Redesigning a nanobody against a bacterial archease domain-containing protein

The starting design is a nanobody modelled with its CDR2 loop lying along a strand of the target, a bacterial archease domain-containing protein. All structures and outcomes here are computed predictions, and none has been confirmed by experiment. Residues are numbered sequentially along each chain, not by an antibody scheme.

Target sequence: MTYRFVPHTADIRASIEAPTFRRLLEDLVQVLRELVAGDRPVQPHTARVIAVQAPDPPELLLALSREILDAFQLDGFVPARLEIDTLTQPPEPPSLRGRVLGEQFDPARHETQPEIKAVTRHGLVAEPTTEGWRAALLFDV

Starting nanobody: QVQLQESGGGLVQAGGSLRLSCAASGSDISSFRITWYRQAPGKQREWVATMRGGIYNLYASSVEGRFTLSRDNAKNTVYLQMNSLKPEDTAVYYCNLKQDGVDYWGQGTQVTVSS

The binder's Asn57, Tyr59 and Ser61 form backbone hydrogen bonds with the target's Ser15, Arg13 and Asp11. Binder Leu58 rests on target Ile12, Ala14 and Glu34, while Tyr56 lies against the target helix carrying Gln30, Val31 and Glu34. Each round makes replacements in the binder and is compared with the parent, the best design so far.

What comes of arginine in place of Tyr56 and serine in place of both Asn57 and Tyr59, all in CDR2? Predicted affinity decreases, and the parent stays. The variant has no reliable pose. In the parent, Tyr56 covers part of the target helix and hydrogen-bonds to its Glu34, so losing that ring may matter, but the three replacements cannot be separated.

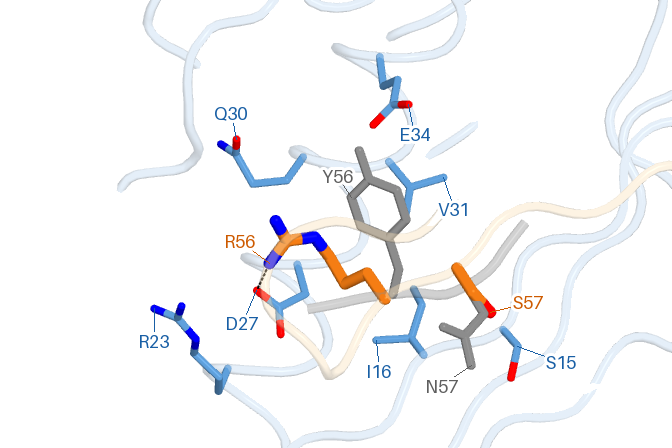
Arginine at 56 and serine at 57 near target Ser15, Gln30, Val31 and Glu34, with old side chains gray, new ones orange and target residues blue. Only one of the repeated predictions is pictured each time, with dashes for its possible hydrogen bonds; a bond that most other predictions lack is treated as absent in the text.

How does the binder fare with tyrosine in place of Arg33 in CDR1, alanine in place of Ile55 and valine in place of Tyr59? The set is computed to be unfavorable and is dropped. Its placement on the target is uncertain. It removes the charge that pairs with target Glu34 and trims the side chain touching target Asp27, though neither change is shown to be responsible.

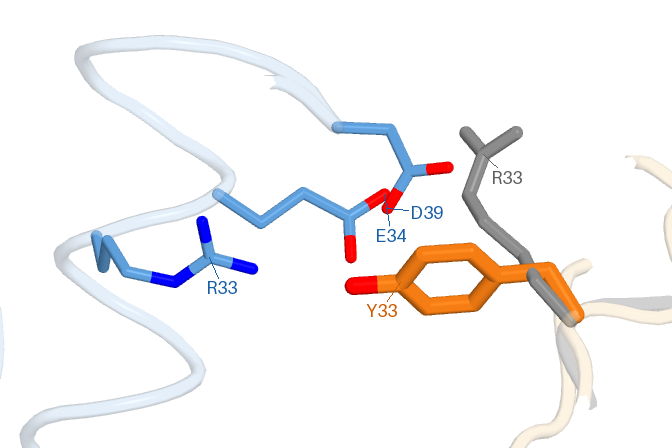
Tyrosine at binder position 33, laid onto the parent's pose, near the target's Arg33, Glu34 and Asp39.

What about histidine in place of Arg33? Predicted affinity increases, and this variant becomes the parent. Arginine forms a salt bridge with target Glu34; histidine makes a hydrogen bond instead and still touches both Glu34 and Asp39. A compact hydrogen-bonding side chain apparently serves this acidic patch without needing a full positive charge.

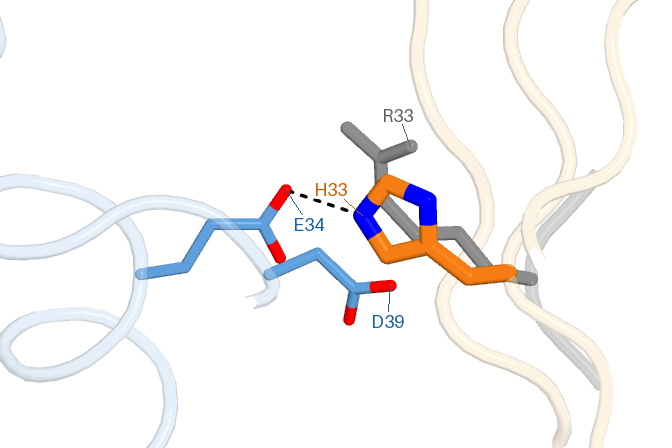
Histidine at 33 beside target Glu34 and Asp39.

Next, what follows from valine in place of Leu58 and phenylalanine in place of Tyr59? Predicted affinity decreases sharply, so neither is kept. No dependable pose emerges. Valine is shorter than leucine and may fail to reach the surface formed by target Ile12, Ala14 and Glu34, although the neighboring replacement could also contribute.

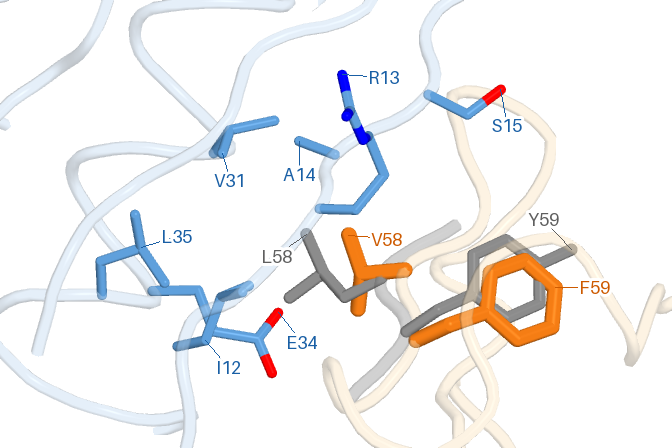
Valine at 58 and phenylalanine at 59, laid onto the parent's pose, near target Ile12, Arg13, Ala14 and Glu34.

What is the effect of threonine in place of Tyr59? It is computed to be favorable and is carried forward. The backbone hydrogen bond with target Arg13 persists, and binder Gln44 now touches target Val6. Threonine's branched side chain generally suits an extended strand, which may help, but the unchanged local contact does not itself explain the gain.

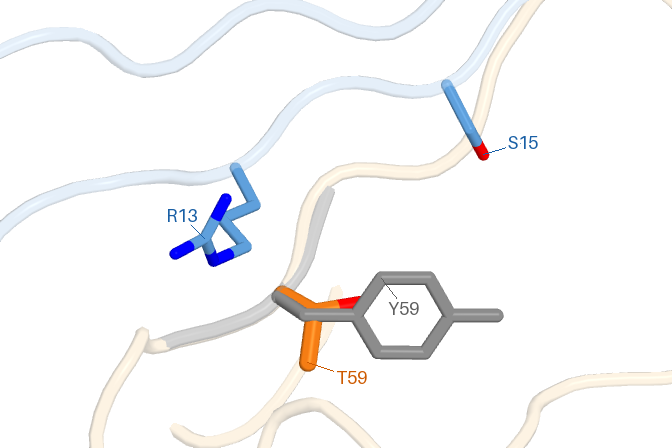
Threonine at 59 beside target Arg13 and Ser15.

And tyrosine in place of Asn57, along the same stretch of CDR2? Predicted affinity decreases steeply, and the parent is retained. Asn57 pairs with target Ser15 through its backbone, which tyrosine could in principle also do. The variant cannot be placed with confidence, however, so the contacts leave the loss unexplained.

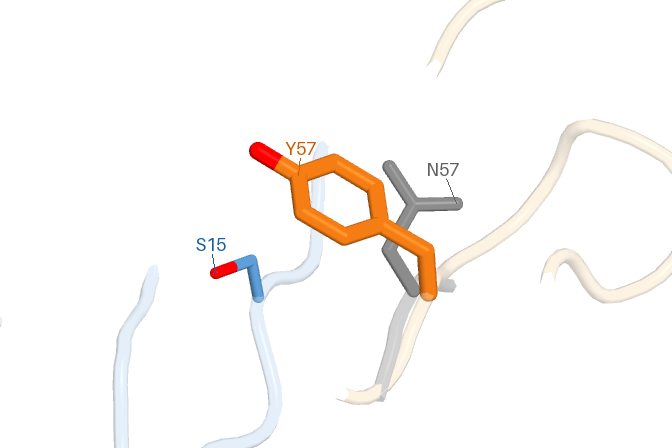
Tyrosine at 57 near target Ser15.

What happens with tyrosine in place of His33 and, in CDR2, serine in place of Thr50 and proline in place of Ile55? The combination is computed to be strongly unfavorable and is discarded. There is no trustworthy pose to inspect. Tyrosine may fit target Glu34 less well than histidine does, and proline restricts the backbone near target Asp27, whereas Thr50 only grazes the target. Any of them might contribute.

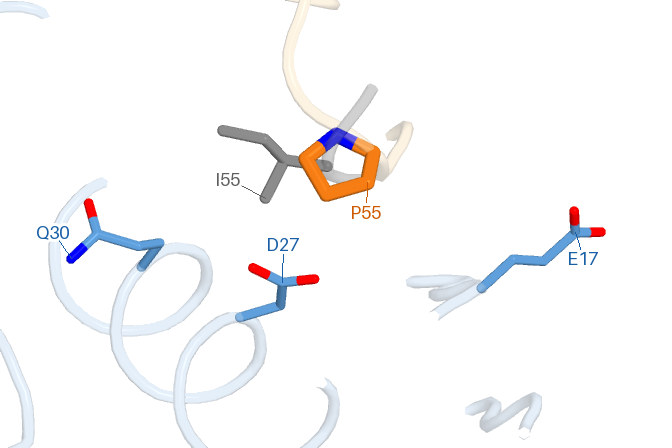
Proline at 55 near target Glu17, Asp27 and Gln30.

Suppose tyrosine in place of Asn57 comes with arginine in place of Lys98, in CDR3: what then? Predicted affinity decreases greatly, leaving the parent unchanged. In the parent, Lys98 touches target Asp39 and forms a salt bridge with target Glu111. Arginine keeps the charge, but the pose is unresolved. Since Tyr57 alone does similar harm in this parent, little can be concluded about the arginine.

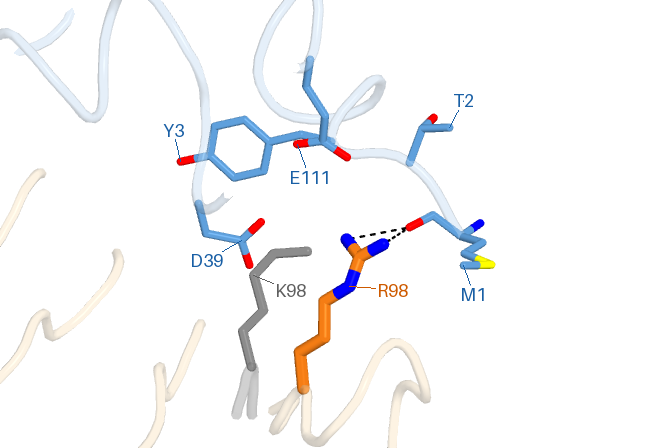
Arginine at 98 near target Met1, Asp39 and Glu111.

How does lysine in place of Asn57 compare? Predicted affinity is essentially unchanged, and asparagine stays. Lysine keeps the backbone bond with target Ser15, while binder Gln44 loses touch with target Val6. A bond between backbones can survive a change in side-chain length and charge, which probably accounts for the tolerance.

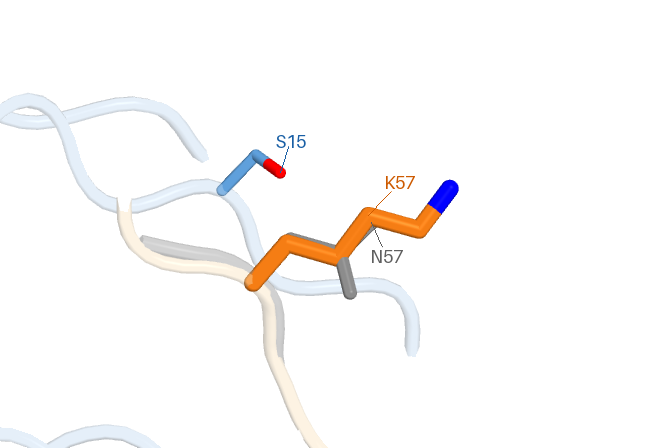
Lysine at 57 beside target Ser15.

What do proline in place of Arg52, asparagine in place of Ile55 and phenylalanine in place of Leu58 do to CDR2? Together they are computed to be favorable, and all three enter the parent. The pose shifts. Phe58 keeps leucine's contacts and also reaches target Val31 and Leu35, plausibly filling the hydrophobic space between strand and helix more fully. Position 55 trades its contact with target Asp27 for a backbone bond with Glu17, extending the strand pairing, and position 52 trades a salt bridge with target Asp39 for packing against Glu34.

The gain comes despite lost hydrogen bonds from binder Tyr56 to target Glu34 and from binder Ser61 to the backbone of target Asp11, and a lost contact between binder Gln44 and target Val6. No single replacement can be given the credit.

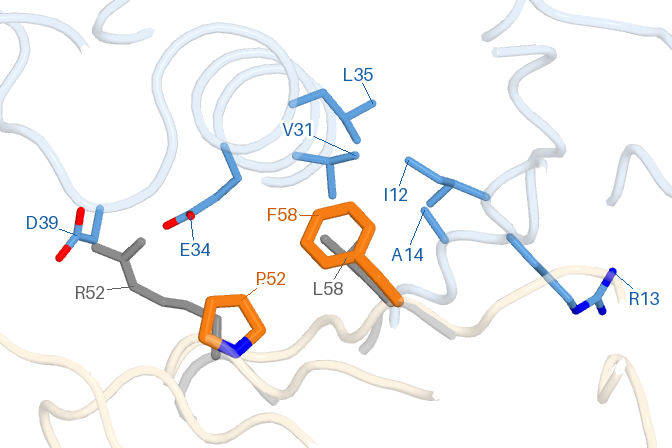
Phenylalanine at 58 and proline at 52 among target Ile12, Ala14, Val31, Glu34, Leu35 and Asp39.

Does histidine in place of Lys98 make a difference? It is computed to be about neutral and is not adopted. Lysine's packing on target Asp39 and salt bridge with Glu111 give way to a hydrogen bond with Asp39. One polar interaction seems to compensate for another here.

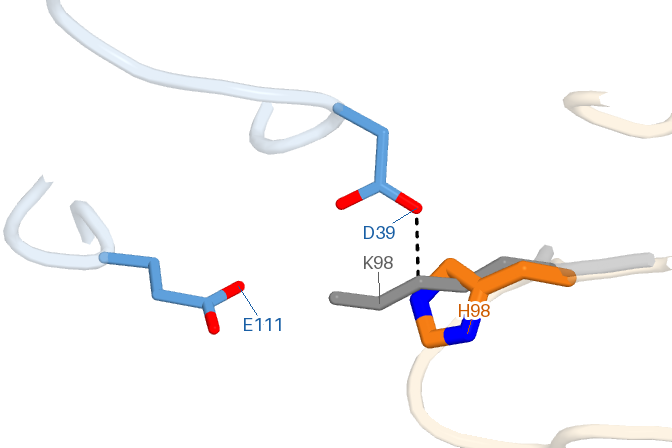
Histidine at 98 near target Asp39 and Glu111.

What results from alanine in place of Pro52, glutamine in place of Asn55 and, in CDR3, alanine in place of Asp103? Predicted affinity decreases markedly, and the parent stands. Ala52 still touches target Glu34, and position 103 remains marginal. But Gln55 loses the backbone bond with target Glu17, and binder Tyr56 leaves target Ile16. New hydrogen bonds from binder Tyr56 and Gly101 to target Asp27 and Asp39, respectively, do not compensate. The end of the strand pairing appears to loosen, though which replacement causes this is unclear.

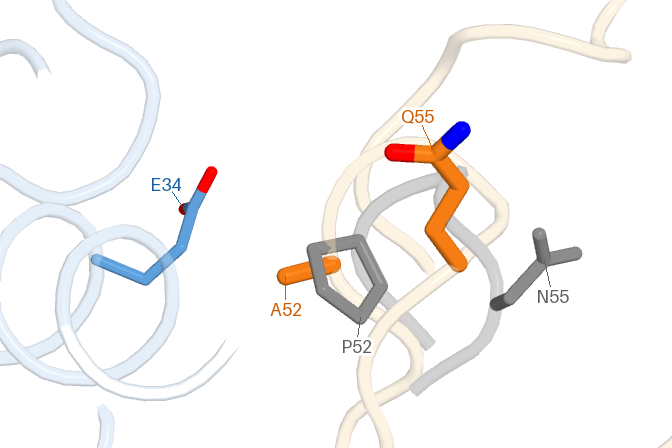
Glutamine at 55 and alanine at 52, with target Glu34 drawn and the old binder laid onto the new pose.

What if glycine stands in place of Asn55? Predicted affinity holds about level, so the parent keeps asparagine. Glycine preserves the backbone bond with target Glu17, and binder Lys98 gains contacts with target Met1 and Thr2 without a net benefit. As glycine has no side chain, position 55 seems to contribute mainly through its backbone.

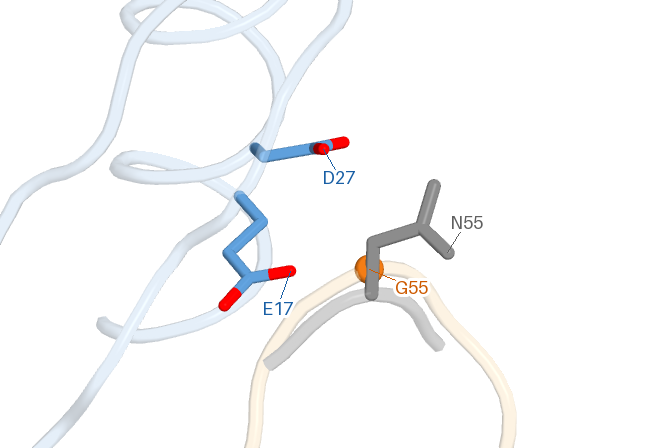
Glycine at 55 near target Glu17 and Asp27.

How do aspartate in place of Asn57, tyrosine in place of Phe58 and lysine in place of Gly101, in CDR3, work out? They are computed to be highly unfavorable and are left behind. Asp57 keeps the backbone bond with target Ser15, and Lys101 makes no lasting contact. Tyr58 gains a hydrogen bond to target Glu34 but no longer reaches Leu35. Binder Pro52 also loses target Glu34, and binder Lys98 its salt bridge with target Glu111. A hydroxyl may sit poorly in the hydrophobic space at 58, but this round does not isolate it.

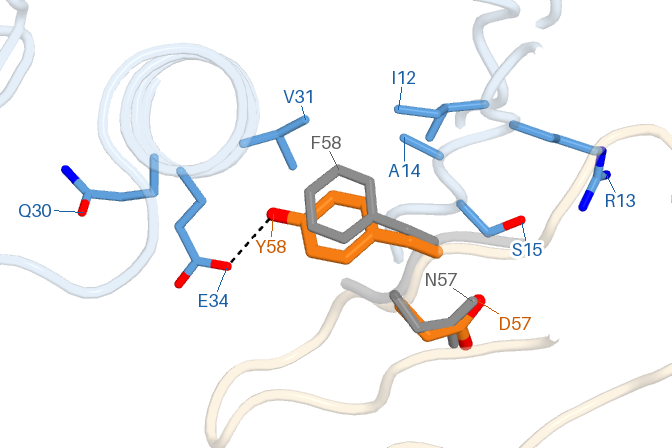
Tyrosine at 58 and aspartate at 57 near target Ile12, Ala14, Ser15, Val31 and Glu34.

What does alanine in place of Phe58 do? Predicted affinity decreases by a wide margin, and phenylalanine stays. The model no longer settles on a pose. A methyl group cannot span target Ile12, Ala14, Val31, Glu34 and Leu35 as the ring does, and since nothing else changes, this is good evidence that Phe58 anchors the modelled interface.

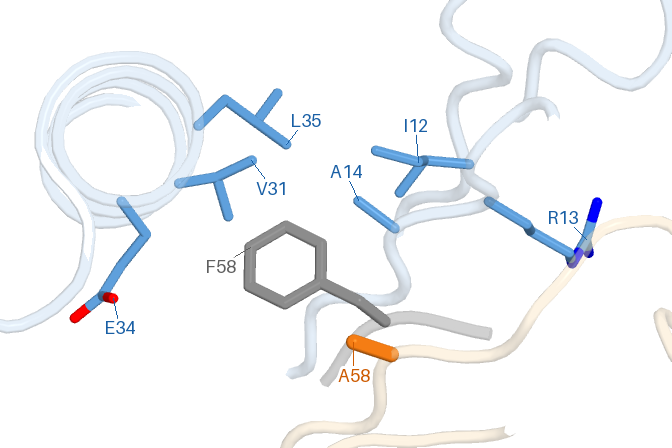
Alanine at 58, laid onto the parent's pose, facing target Ile12, Ala14, Val31, Glu34 and Leu35.

Where do glutamine in place of Asn55, aspartate in place of Asn57 and asparagine in place of Thr59 lead? The trio is computed to be unfavorable and is not kept. Their backbone bonds with target Glu17, Ser15 and Arg13 all survive, so glutamine at 55 need not break the pairing. Binder Glu64, however, loses its packing and salt bridge with target Arg13. That may contribute, as may the weaker strand preference of aspartate and asparagine, but the cause is uncertain.

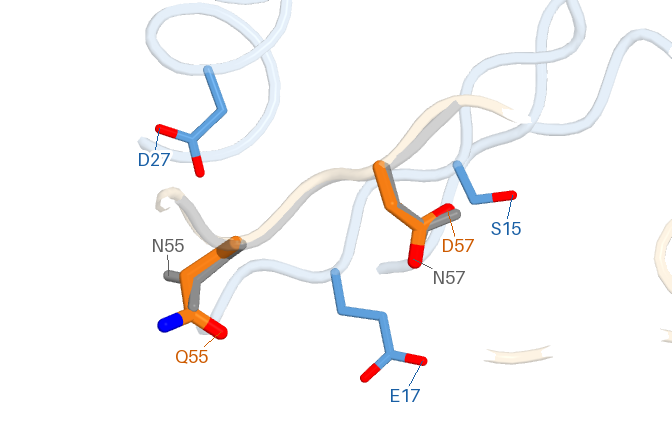
Glutamine at 55 and aspartate at 57 near target Ser15, Glu17 and Asp27.

What is the outcome with lysine in place of Gly53, in CDR2, and tyrosine in place of Asn57? Predicted affinity increases, and both pass into the parent. Tyr57 keeps the backbone bond with target Ser15 and also packs against that residue, while Lys53, like the glycine, has no steady contact. Binder Ser61 regains its hydrogen bond to the backbone of target Asp11, though binder Glu64 and Lys98 lose their salt bridges with target Arg13 and Glu111. Tyr57 is computed to be harmful in an earlier parent, so its effect seems to depend on context, whether the remodelled CDR2, Lys53 or both.

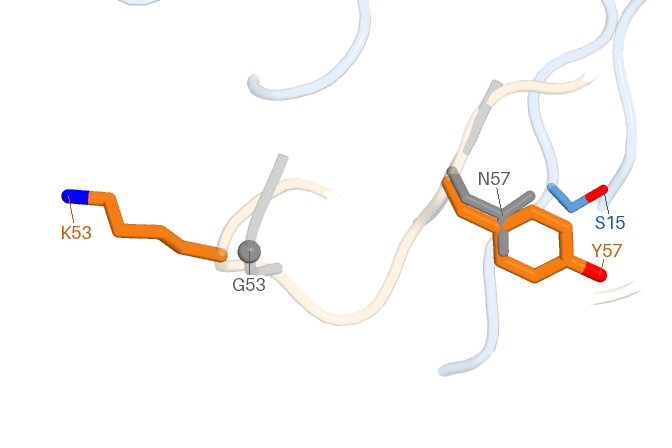
Tyrosine at 57 and lysine at 53, with target Ser15 drawn.

What comes of lysine in place of Thr50, serine in place of Tyr56 and tyrosine in place of Phe58? Predicted affinity decreases heavily, and the parent remains. No convincing pose is found. Serine removes the ring lying on target Ile16, Gln30, Val31 and Glu34, tyrosine adds a hydroxyl to the anchor, and lysine brings bulk and charge where threonine merely brushes target Arg4. Their shares of the loss are unknown.

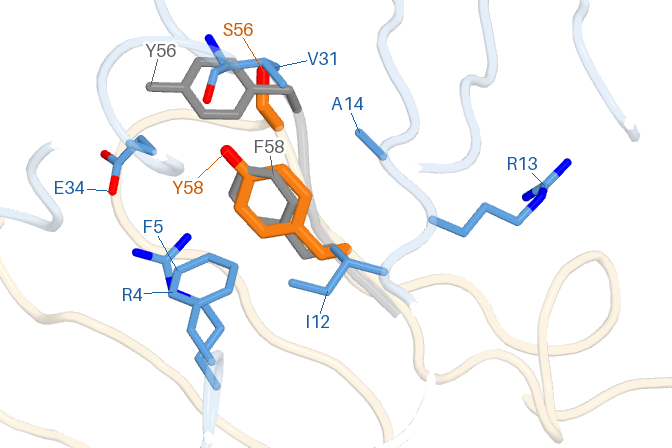
Tyrosine at 58 and serine at 56, laid onto the parent's pose, near target Phe5, Ile12, Ala14, Val31 and Glu34.

The best design overall carries His33, Pro52, Lys53, Asn55, Tyr57, Phe58 and Thr59. Its interface is modelled with confidence, and its predicted affinity is far above that of the starting design.

Final nanobody: QVQLQESGGGLVQAGGSLRLSCAASGSDISSFHITWYRQAPGKQREWVATMPKGNYYFTASSVEGRFTLSRDNAKNTVYLQMNSLKPEDTAVYYCNLKQDGVDYWGQGTQVTVSS

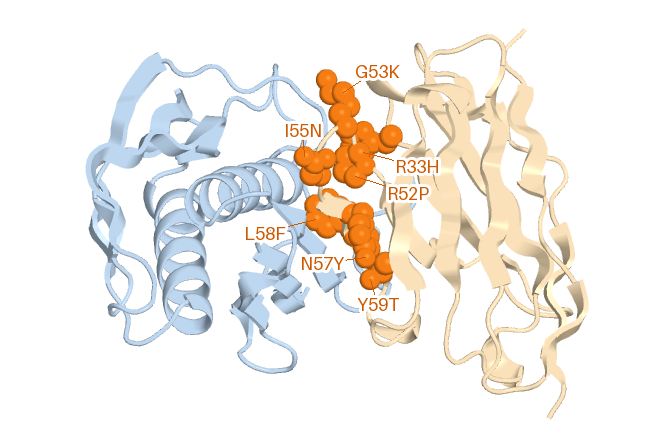
The whole final complex, with the target pale blue, the binder pale orange and side chains that differ from the start as orange spheres.

Against this target, the predictions favor a binder whose backbone at 55, 57, 59 and 61 pairs with target Glu17, Ser15, Arg13 and Asp11. Asparagine or glycine serves at 55, threonine is preferred at 59, and tyrosine at 57 is favored only alongside Lys53 in the remodelled loop. The anchor is a large nonpolar side chain at 58, with phenylalanine reaching target Phe5, Ile12, Ala14, Val31, Glu34 and Leu35. Around it, binder Tyr56 covers the target helix, Trp47 rests on target Ile12, and a compact histidine at 33 hydrogen-bonds to target Glu34.

The predictions argue most clearly against shrinking position 58. Tyrosine at 58 or 33 and loss of the ring at 56 are also best avoided, though these appear only alongside other replacements. Salt bridges seem less important, since several are given up as predicted affinity increases.